The target is a protein-tyrosine-phosphatase from an Acidobacteriota bacterium.

Target sequence: MSKKSVLFVCTGNICRSPSAEGIFRHMVRERGIDSQFQIDSAGLHAYHVGEKPDPRSSREAKKHGVDLSGQRARQLRREDFQMFDCILAMDYGHLEDMKAMAPDEYKSKIKLFLEPIRNEVMLSEVPDPYYGGRDGFKKVFNLIERGCEAWLTRWNEENAVV

Starting nanobody, numbered sequentially along the chain: QVQLQESGGGLVQAGGSLRLSCAASGGIDSSYFMAWFRQAPGKAREFAAGIGPVFKSTDYEDSVKGRFTISRDNAKNTMYLQMNSLKPEDTAVYYCAATLSYDFDIIRAQLGINYWGKGTQVTVSS

Folding the sequences together gives this model.
């Protein structure tokens, strides 16, 4: 049975992309379809490599039964562009940087995370929650929930042809 | 046709309880954030409580926190508001709302609400 491989990418792999990985994994497990997906996250910058997710992101996720504690930050590798079917950038900076790195044949895999819902939520980018005040992590969690659900719906519709 | 149908309103004595329901149909599915608003006589409509679709993240207006509990049953596409320890100042028309938004600050401001119910009257007598 072939899997859909998905990589979530932000700058440091400690806030936005680990939350997206954890939320998406939780959603597919709750639906009993986790065997259909290979899910990972990475960062463009190496500064946080080996670190746990930001404690504020982990606390917000934990409120909803989403466990990020097993994740460790890693840097995006050139091999990721071949290995993953879909590579989701949390913001335009991530998108542009990855397109500059990727071989031409893999550039079509790189998409903006909010692309399926940007007109509904009136945002094209997932904000960095570090600067979002007290409610920034809650808002970002809710936004990532919407984005993950939209991608899952899209991929389930594509796979239903089989 | 898309509809939000409230029920469960009525007359209750102070200190009593009521449970409101809002059944969603048509194009409103379980992926929508949903909320209860209320409008007391002579006042602007205000947010009471809201709930997210999958993780059921909640938000409450301060005056109802601890007394009201919002919940949802996605299989029935229905949202509930359990109202306990009711006070005369809780007297209002209660409206169900559904939105594709995710940000409770925007929802509280009544921005980006896609659908509104017709409302149900709650009257709390002293």
């Amino acid at each position: 049975m072939s899997k859909k491989s998905v990589l979530f990418v932000c700058t440091g792999n400690i806030c936005r992309s680990p939350s997206a990985e954890g939320i998406f994994r939780h959603m597919v497990r709750e639906r009993g379809i986790d065997s259909q997906f290979q899910i990972d996250s990475a960062g463009l910058h190496a500064y946080h490599v080996g670190e746990k997710p930001d404690p504020r992101s982990s606390r917000e996720a934990k409120k909803h039964g989403v466990d990020l504690s097993g994740q460790r930050a890693r840097q995006l590798r050139r091999e990721d562009f071949q290995m993953f079917d879909c590579i989701l950038a949390m913001d335009y900076g991530h998108l542009e940087d990855m397109k500059a790195m990727a071989p031409d044949e893999y550039k079509s895999k790189i998409k903006l995370f909010l692309e399926p819902i940007r007109n509904e939520v009136m945002l094209s980018e997932v904000p960095d929650p570090y600067y979002g005040g007290r409610d920034g992590f809650k808002k970002v969690f809710n936004l990532i929930e919407r984005g993950c659900e939209a991608w899952l719906t899209r991929w389930n519709e594509e796979n239903a042809v089989v | 046709q898309v509809q939000l149908q409230e029920s469960g309103g009525g007359l209750v004595q102070a200190g009593g309880s009521l449970r409101l329901s809002c059944a969603a149909s048509g194009g409103i599915d379980s992926s929508y954030f949903m909320a209860w608003f209320r409008q007391a006589p002579g006042k602007a409509r205000e947010f009471a409580a809201g709930i997210g679709p999958v993780f059921k993240s909640t938000d409450y207006e301060d005056s109802v926190k601890g007394r009201f509990t919002i919940s949802r049953d996605n299989a029935k596409n229905t949202m509930y508001l359990q109202m306990n320890s009711l006070k005369p100042e809780d007297t209002a028309v209660y409206y169900c709302a559904a939105t594709l938004s995710y940000d409770f600050d925007i929802i509280r401001a009544q921005l980006g609400i896609n659908y509104w119910g017709k409302g149900t009257q709650v009257t709390v007598s002293s």

Every structure and binding outcome here is a computed prediction, and nothing was measured.

The first round makes the substitution Y102K in the nanobody's CDR3 loop, and predicted binding is weaker. Tyr102 rests against the target's Val121, Leu123, Lys139, Asn142 and Leu143, with a backbone hydrogen bond to Asn142. With lysine, the nanobody has no reliable predicted placement. A slim, charged side chain is probably a poor replacement for a broad ring on this largely hydrophobic patch.

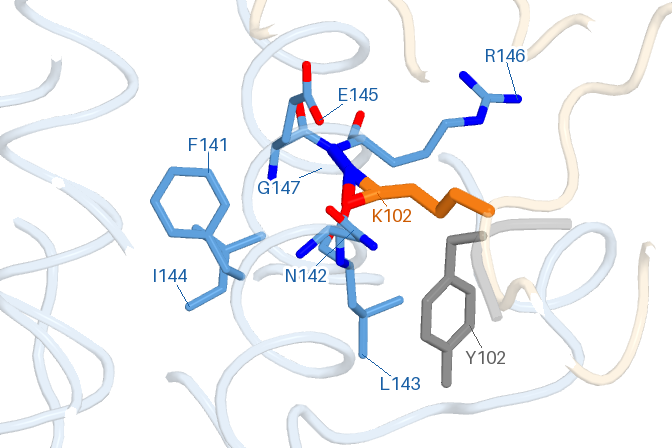
Y102K near the target's Asn142, Leu143 and Arg146, with the old side chain in gray, the new one in orange and target residues in blue. The close-ups each come from a single predicted structure, whose polar contacts are dashed; the text counts only contacts that most of the models share.

Next come S30R in CDR1 and L100A in CDR3, which together are predicted to strengthen binding. Ser30 had no consistent contact, while the new arginine lies near the target's Arg31, a like charge. Ala100 keeps both of the leucine's interactions, touching the target's Glu120 and hydrogen bonding through its backbone to Arg146.

Elsewhere, the binder's Ser31 gains hydrogen bonds to Arg146 and a contact with Glu149, while Tyr102 loses touch with Leu123. A smaller residue at 100 may let CDR1 settle closer, though the effects of the two substitutions cannot be separated here. Both are carried forward.

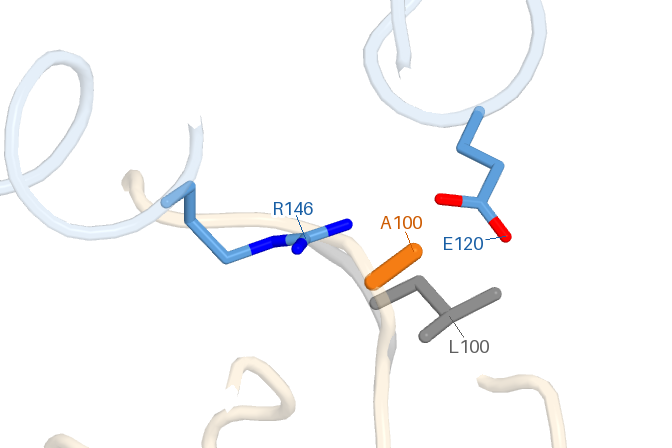
L100A beside the target's Glu120 and Arg146.

With S57L in CDR2, the design ranks far lower than the best design so far. Ser57 only grazes the target's His64, Lys138 and Asn142, yet the leucine version cannot be placed with confidence. A light contact need not mean spare room: leucine may be too bulky or too greasy for this polar spot.

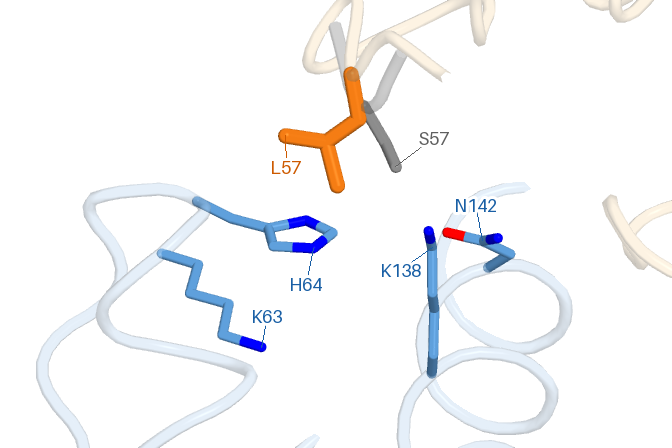
S57L with the target's Lys63, His64, Lys138 and Asn142.

Pairing S101H with Y102R in CDR3 makes predicted binding much weaker. Ser101 just brushes the target's Arg146, while Tyr102 lies against Val121, Lys139, Asn142 and Leu143. The variant has no dependable binding mode. As with lysine, trading the ring for a positive charge is a plausible cause, but the larger histidine could also contribute.

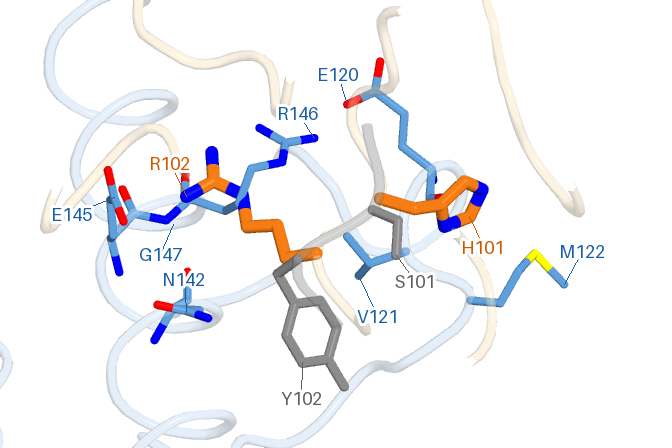
S101H and Y102R overlaid on the earlier design's pose, near the target's Val121, Asn142 and Arg146.

The following round combines R30K in CDR1 with P53G in CDR2, and the design ranks higher. Lys30 stays near the target's Arg31, as the arginine did. Pro53 leaned against the target's Glu145, whereas Gly53 forms a backbone hydrogen bond to it. Proline has no amide hydrogen to donate and restricts the backbone, so glycine may help the loop meet the glutamate.

Backbone hydrogen bonds from the binder's Ser31 to Arg146 and from its Phe55 to Glu145 are lost along the way. The gain belongs to the pair, and both substitutions are kept.

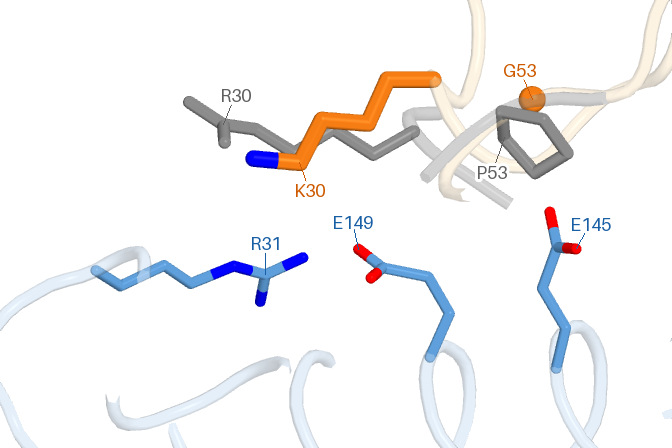
R30K and P53G with the target's Arg31, Glu145 and Glu149.

V54K, also in CDR2, is predicted to weaken binding sharply. Val54 sits against the target's Glu145 and makes a backbone hydrogen bond to it. A lysine might look like a natural partner for that acid, but the prediction no longer settles on a convincing complex. The compact, branched valine may support the local fit in a way that a long, flexible chain cannot.

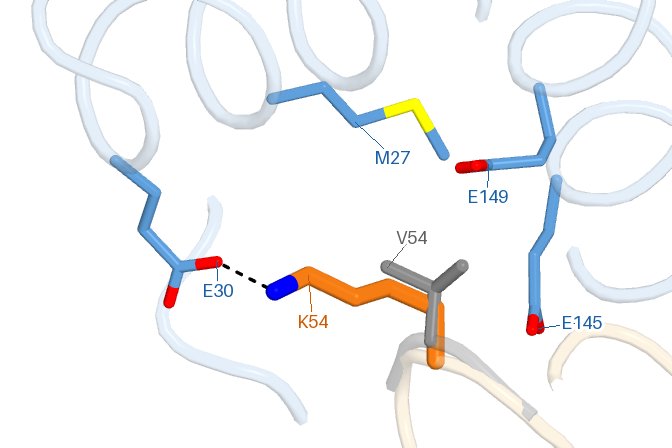
V54K among the target's Met27, Glu30, Glu145 and Glu149.

When G52D in CDR2 is combined with D105E in CDR3, the design ranks much lower. Gly52 lies at the fringe of the target's Glu145, and Asp105 forms a salt bridge with the target's Lys139. Neither new residue can be located reliably. Aspartate at 52 would add bulk and negative charge beside another acid, which seems the likelier problem, although the longer glutamate could also upset the salt bridge.

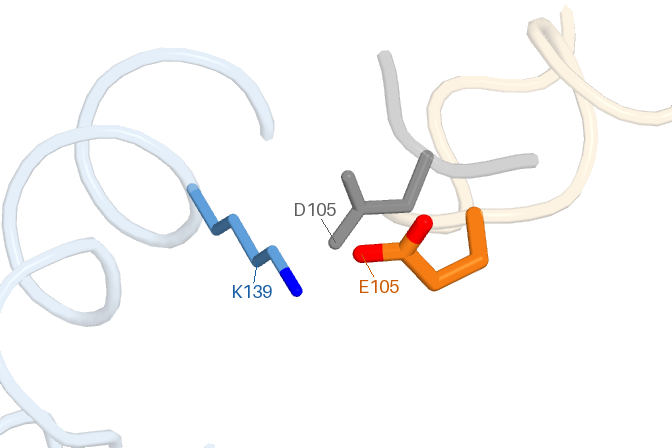
D105E overlaid on the earlier design's pose, next to the target's Lys139.

Predicted binding is far weaker with F33H in CDR1. Phe33 lies against the target's Asn142 and Arg146, and with histidine the placement becomes uncertain. Both residues have flat rings, but histidine's is smaller and more polar. This suggests that the site depends on phenylalanine's broad, nonpolar face.

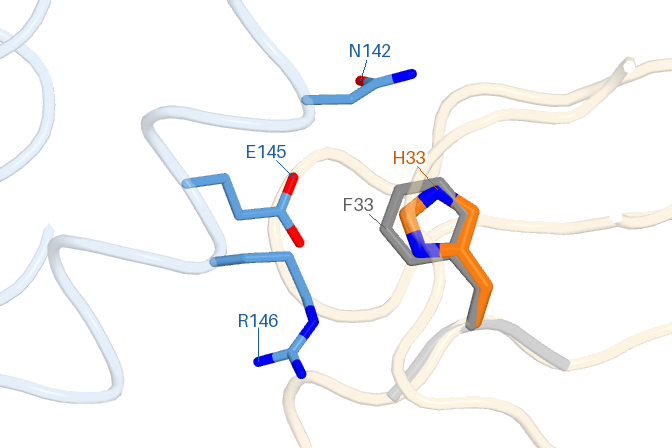
F33H overlaid on the earlier design's pose, with the target's Asn142, Glu145 and Arg146.

Changing F33A in CDR1 together with F55L in CDR2 is predicted to weaken binding greatly. Alanine removes the ring that covered the target's Asn142 and Arg146. Phe55 nestles among the target's Ile23, His26, Met27, His64, Val66, Phe141 and Glu145, and at this stage has a backbone hydrogen bond to His64. No trustworthy complex emerges. Leucine is still hydrophobic but may fill that pocket poorly, and either substitution could account for the result.

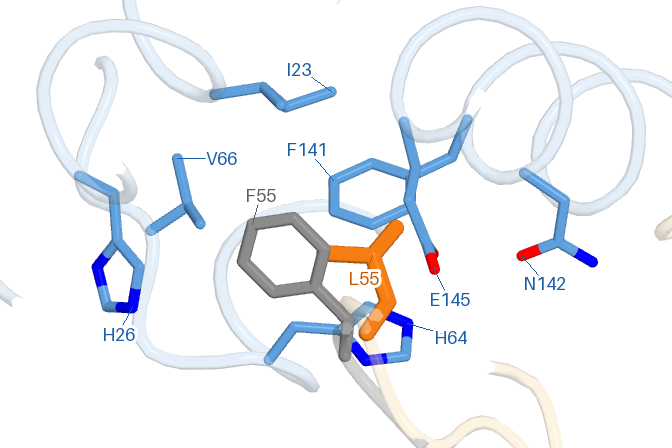
F55L overlaid on the earlier design's pose, among the target's Ile23, His26, His64, Val66 and Phe141.

The CDR3 pair S101N and Y102L ranks far below the best design so far. Ser101's glancing contact with the target's Arg146 and Tyr102's seat on Val121, Lys139, Asn142 and Leu143 give way to an unresolved pose. Since leucine adds no charge, the common thread with lysine and arginine at 102 may be the loss of the aromatic ring. The asparagine at 101 leaves that reading tentative.

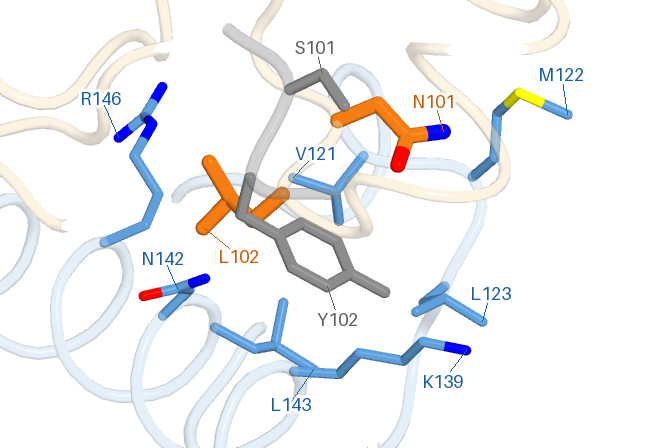
S101N and Y102L near the target's Val121, Leu123, Lys139, Asn142, Leu143 and Arg146.

Back in CDR1, F33R makes predicted binding much weaker. The phenylalanine's contacts with the target's Asn142 and Arg146 have no clear counterpart, because the variant cannot be docked reliably. Repulsion from Arg146 may play a part. However, histidine and alanine variants also fared poorly, so the missing nonpolar ring is the explanation that best fits them all.

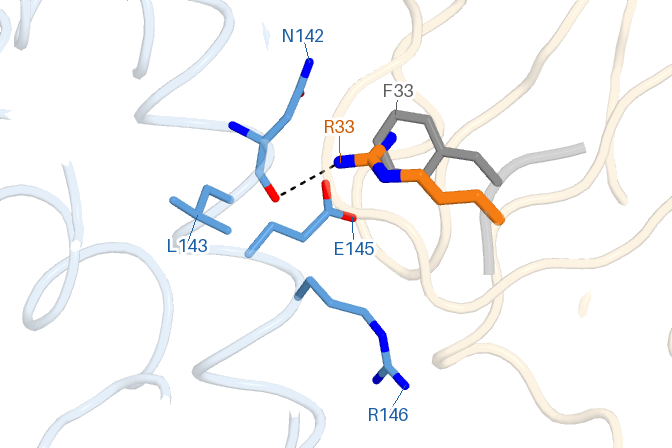
F33R with the target's Asn142, Leu143, Glu145 and Arg146.

K30S restores the starting residue at this CDR1 position, and the design ranks lower. Lys30 was close to the target's Arg31, while serine makes no lasting contact. Removing a like-charge pairing ought to help, so the direct contacts do not explain the result. The binder's Tyr32 does lose a hydrogen bond to the target's Glu120, hinting at an indirect effect on the loop. Lysine stays.

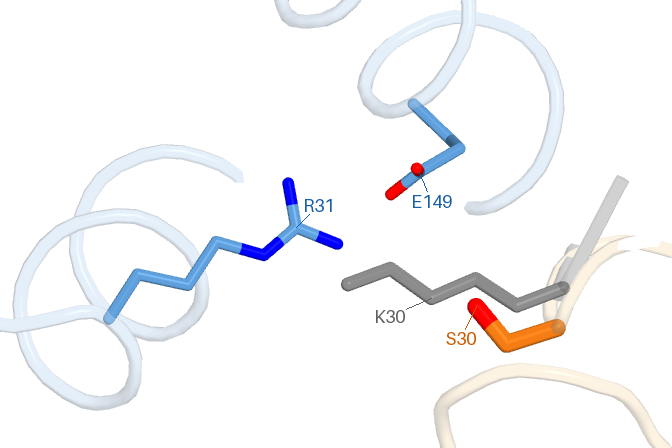
K30S near the target's Arg31 and Glu149.

The CDR3 substitution F104D is predicted to weaken binding severely. Phe104 rests on the target's Lys138, and although aspartate could in principle form a salt bridge there, the variant finds no well-defined position. Lysine has a long hydrocarbon stem beneath its charged tip. The ring probably covers that stem, which a short acid cannot do.

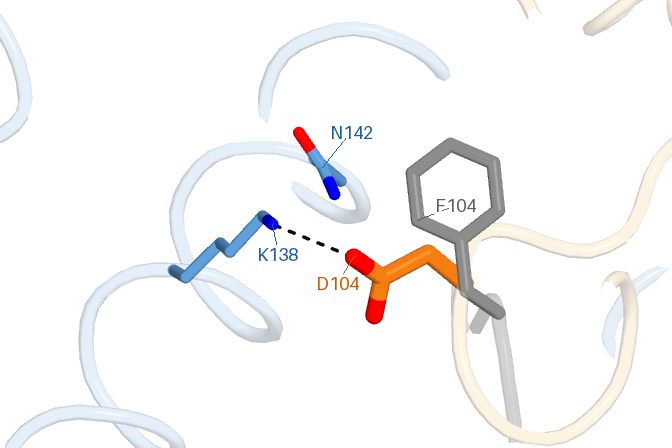
F104D beside the target's Lys138 and Asn142.

With A100G in CDR3, predicted binding is stronger. Glycine gives up alanine's contact with the target's Glu120 but keeps the backbone hydrogen bond to Arg146, and the binder's Tyr102 regains its contact with Leu123. The useful part of position 100 therefore appears to be its backbone, and dropping the side chain may let the loop seat more comfortably. This variant becomes the best design so far.

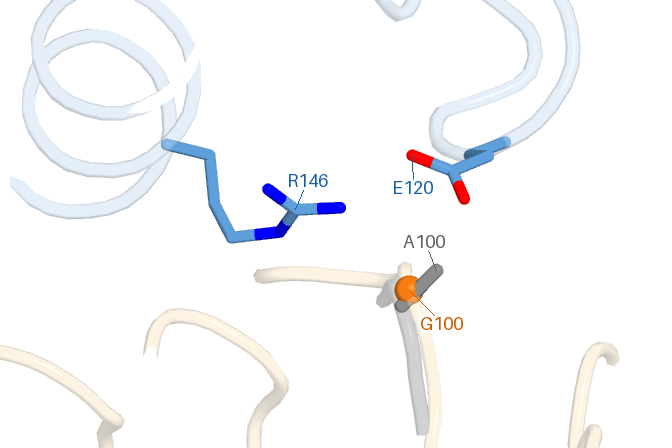
A100G with the target's Glu120 and Arg146.

D29A in CDR1 is predicted to weaken binding. Asp29 only skims the target's Arg146, and alanine has no consistent contact at all. The binder's Ser31 picks up a contact with Arg146, but its Phe33 loses one with Glu145. The aspartate may offer a loose attraction to the arginine, or help hold the loop's shape.

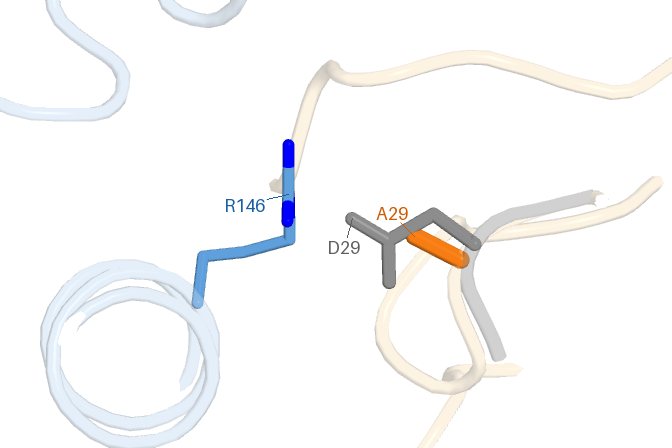
D29A near the target's Arg146.

Combining F55L in CDR2 with G100L in CDR3 sends the design far down the ranking. Phe55 had filled the pocket around the target's Ile23, Met27, Val66 and Phe141, and Gly100 had its backbone hydrogen bond to Arg146. The variant's placement is unreliable. Leucine at 100 was compatible with a defined complex in the starting design, so suspicion falls mainly on F55L, though that substitution is never tested alone.

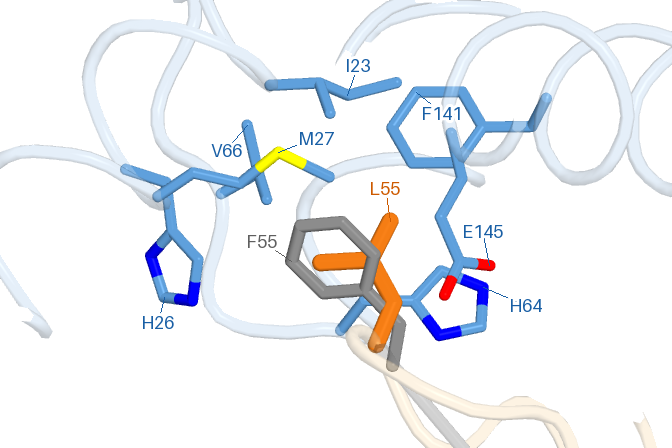
F55L among the target's Ile23, His26, Met27, His64, Val66, Phe141 and Glu145.

For D29Y in CDR1 together with F104I in CDR3, predicted binding is far weaker. Asp29's light touch on the target's Arg146 and Phe104's contact with Lys138 are replaced by an uncertain arrangement. As in the earlier rounds at these positions, one substitution removes an acid near the arginine and the other removes a ring from the lysine. Either or both may be responsible.

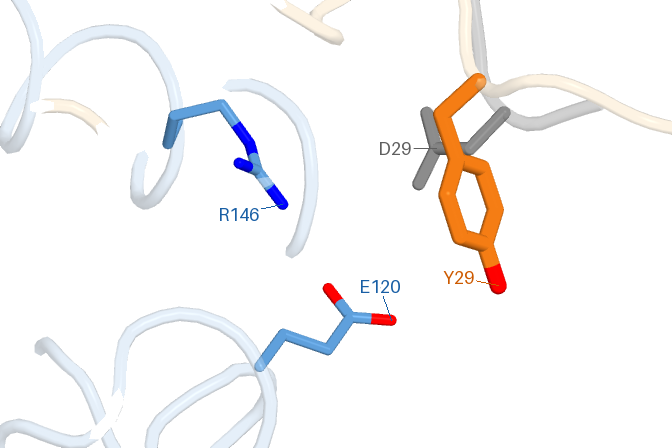
D29Y with the target's Glu120 and Arg146.

The best design overall is the one reached with A100G. It differs from the start by S30K, P53G and L100G and ranks far higher, although confidence in its predicted interface is only moderate.

Final sequence: QVQLQESGGGLVQAGGSLRLSCAASGGIDKSYFMAWFRQAPGKAREFAAGIGGVFKSTDYEDSVKGRFTISRDNAKNTMYLQMNSLKPEDTAVYYCAATGSYDFDIIRAQLGINYWGKGTQVTVSS

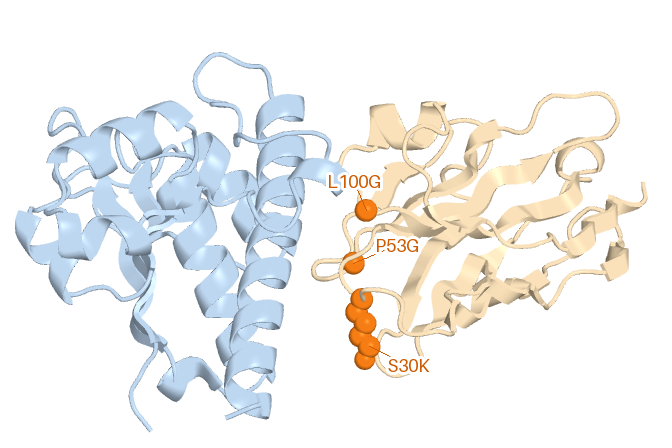
The final complex, with the target in pale blue, the binder in pale orange and the side chains that differ from the start as orange spheres.

Against this target, the predictions favor aromatic side chains gathered around the helix that carries Lys138 through Glu149. The binder's Phe55 fills the pocket lined by Ile23, His26, Met27, His64, Val66 and Phe141, and its Tyr102 covers the patch around Val121, Leu123 and Leu143. Phe33 lies across the target's Asn142, Glu145 and Arg146, while Phe104 rests on Lys138. Every variant that replaced one of these rings ranked lower, with the clearest single-substitution evidence at 33, 102 and 104.

Around the rings, the predictions favor small residues whose backbones can reach the target: glycine at 100 for Arg146, and glycine at 53 with valine at 54 for Glu145. The modelled polar contacts also include the binder's Ser31 with Arg146, Tyr32 with Glu120, Thr58 with Lys138, and Asp103 and Asp105 with Lys139. At the edge of the binder, aspartate is preferred to alanine at 29, and lysine to serine at 30.

The predictions argue against added bulk at 57, and more tentatively at 52 and 101. They also disfavor trading a well-fitted nonpolar side chain for a charge just because the opposite charge is nearby, as V54K and F104D illustrate.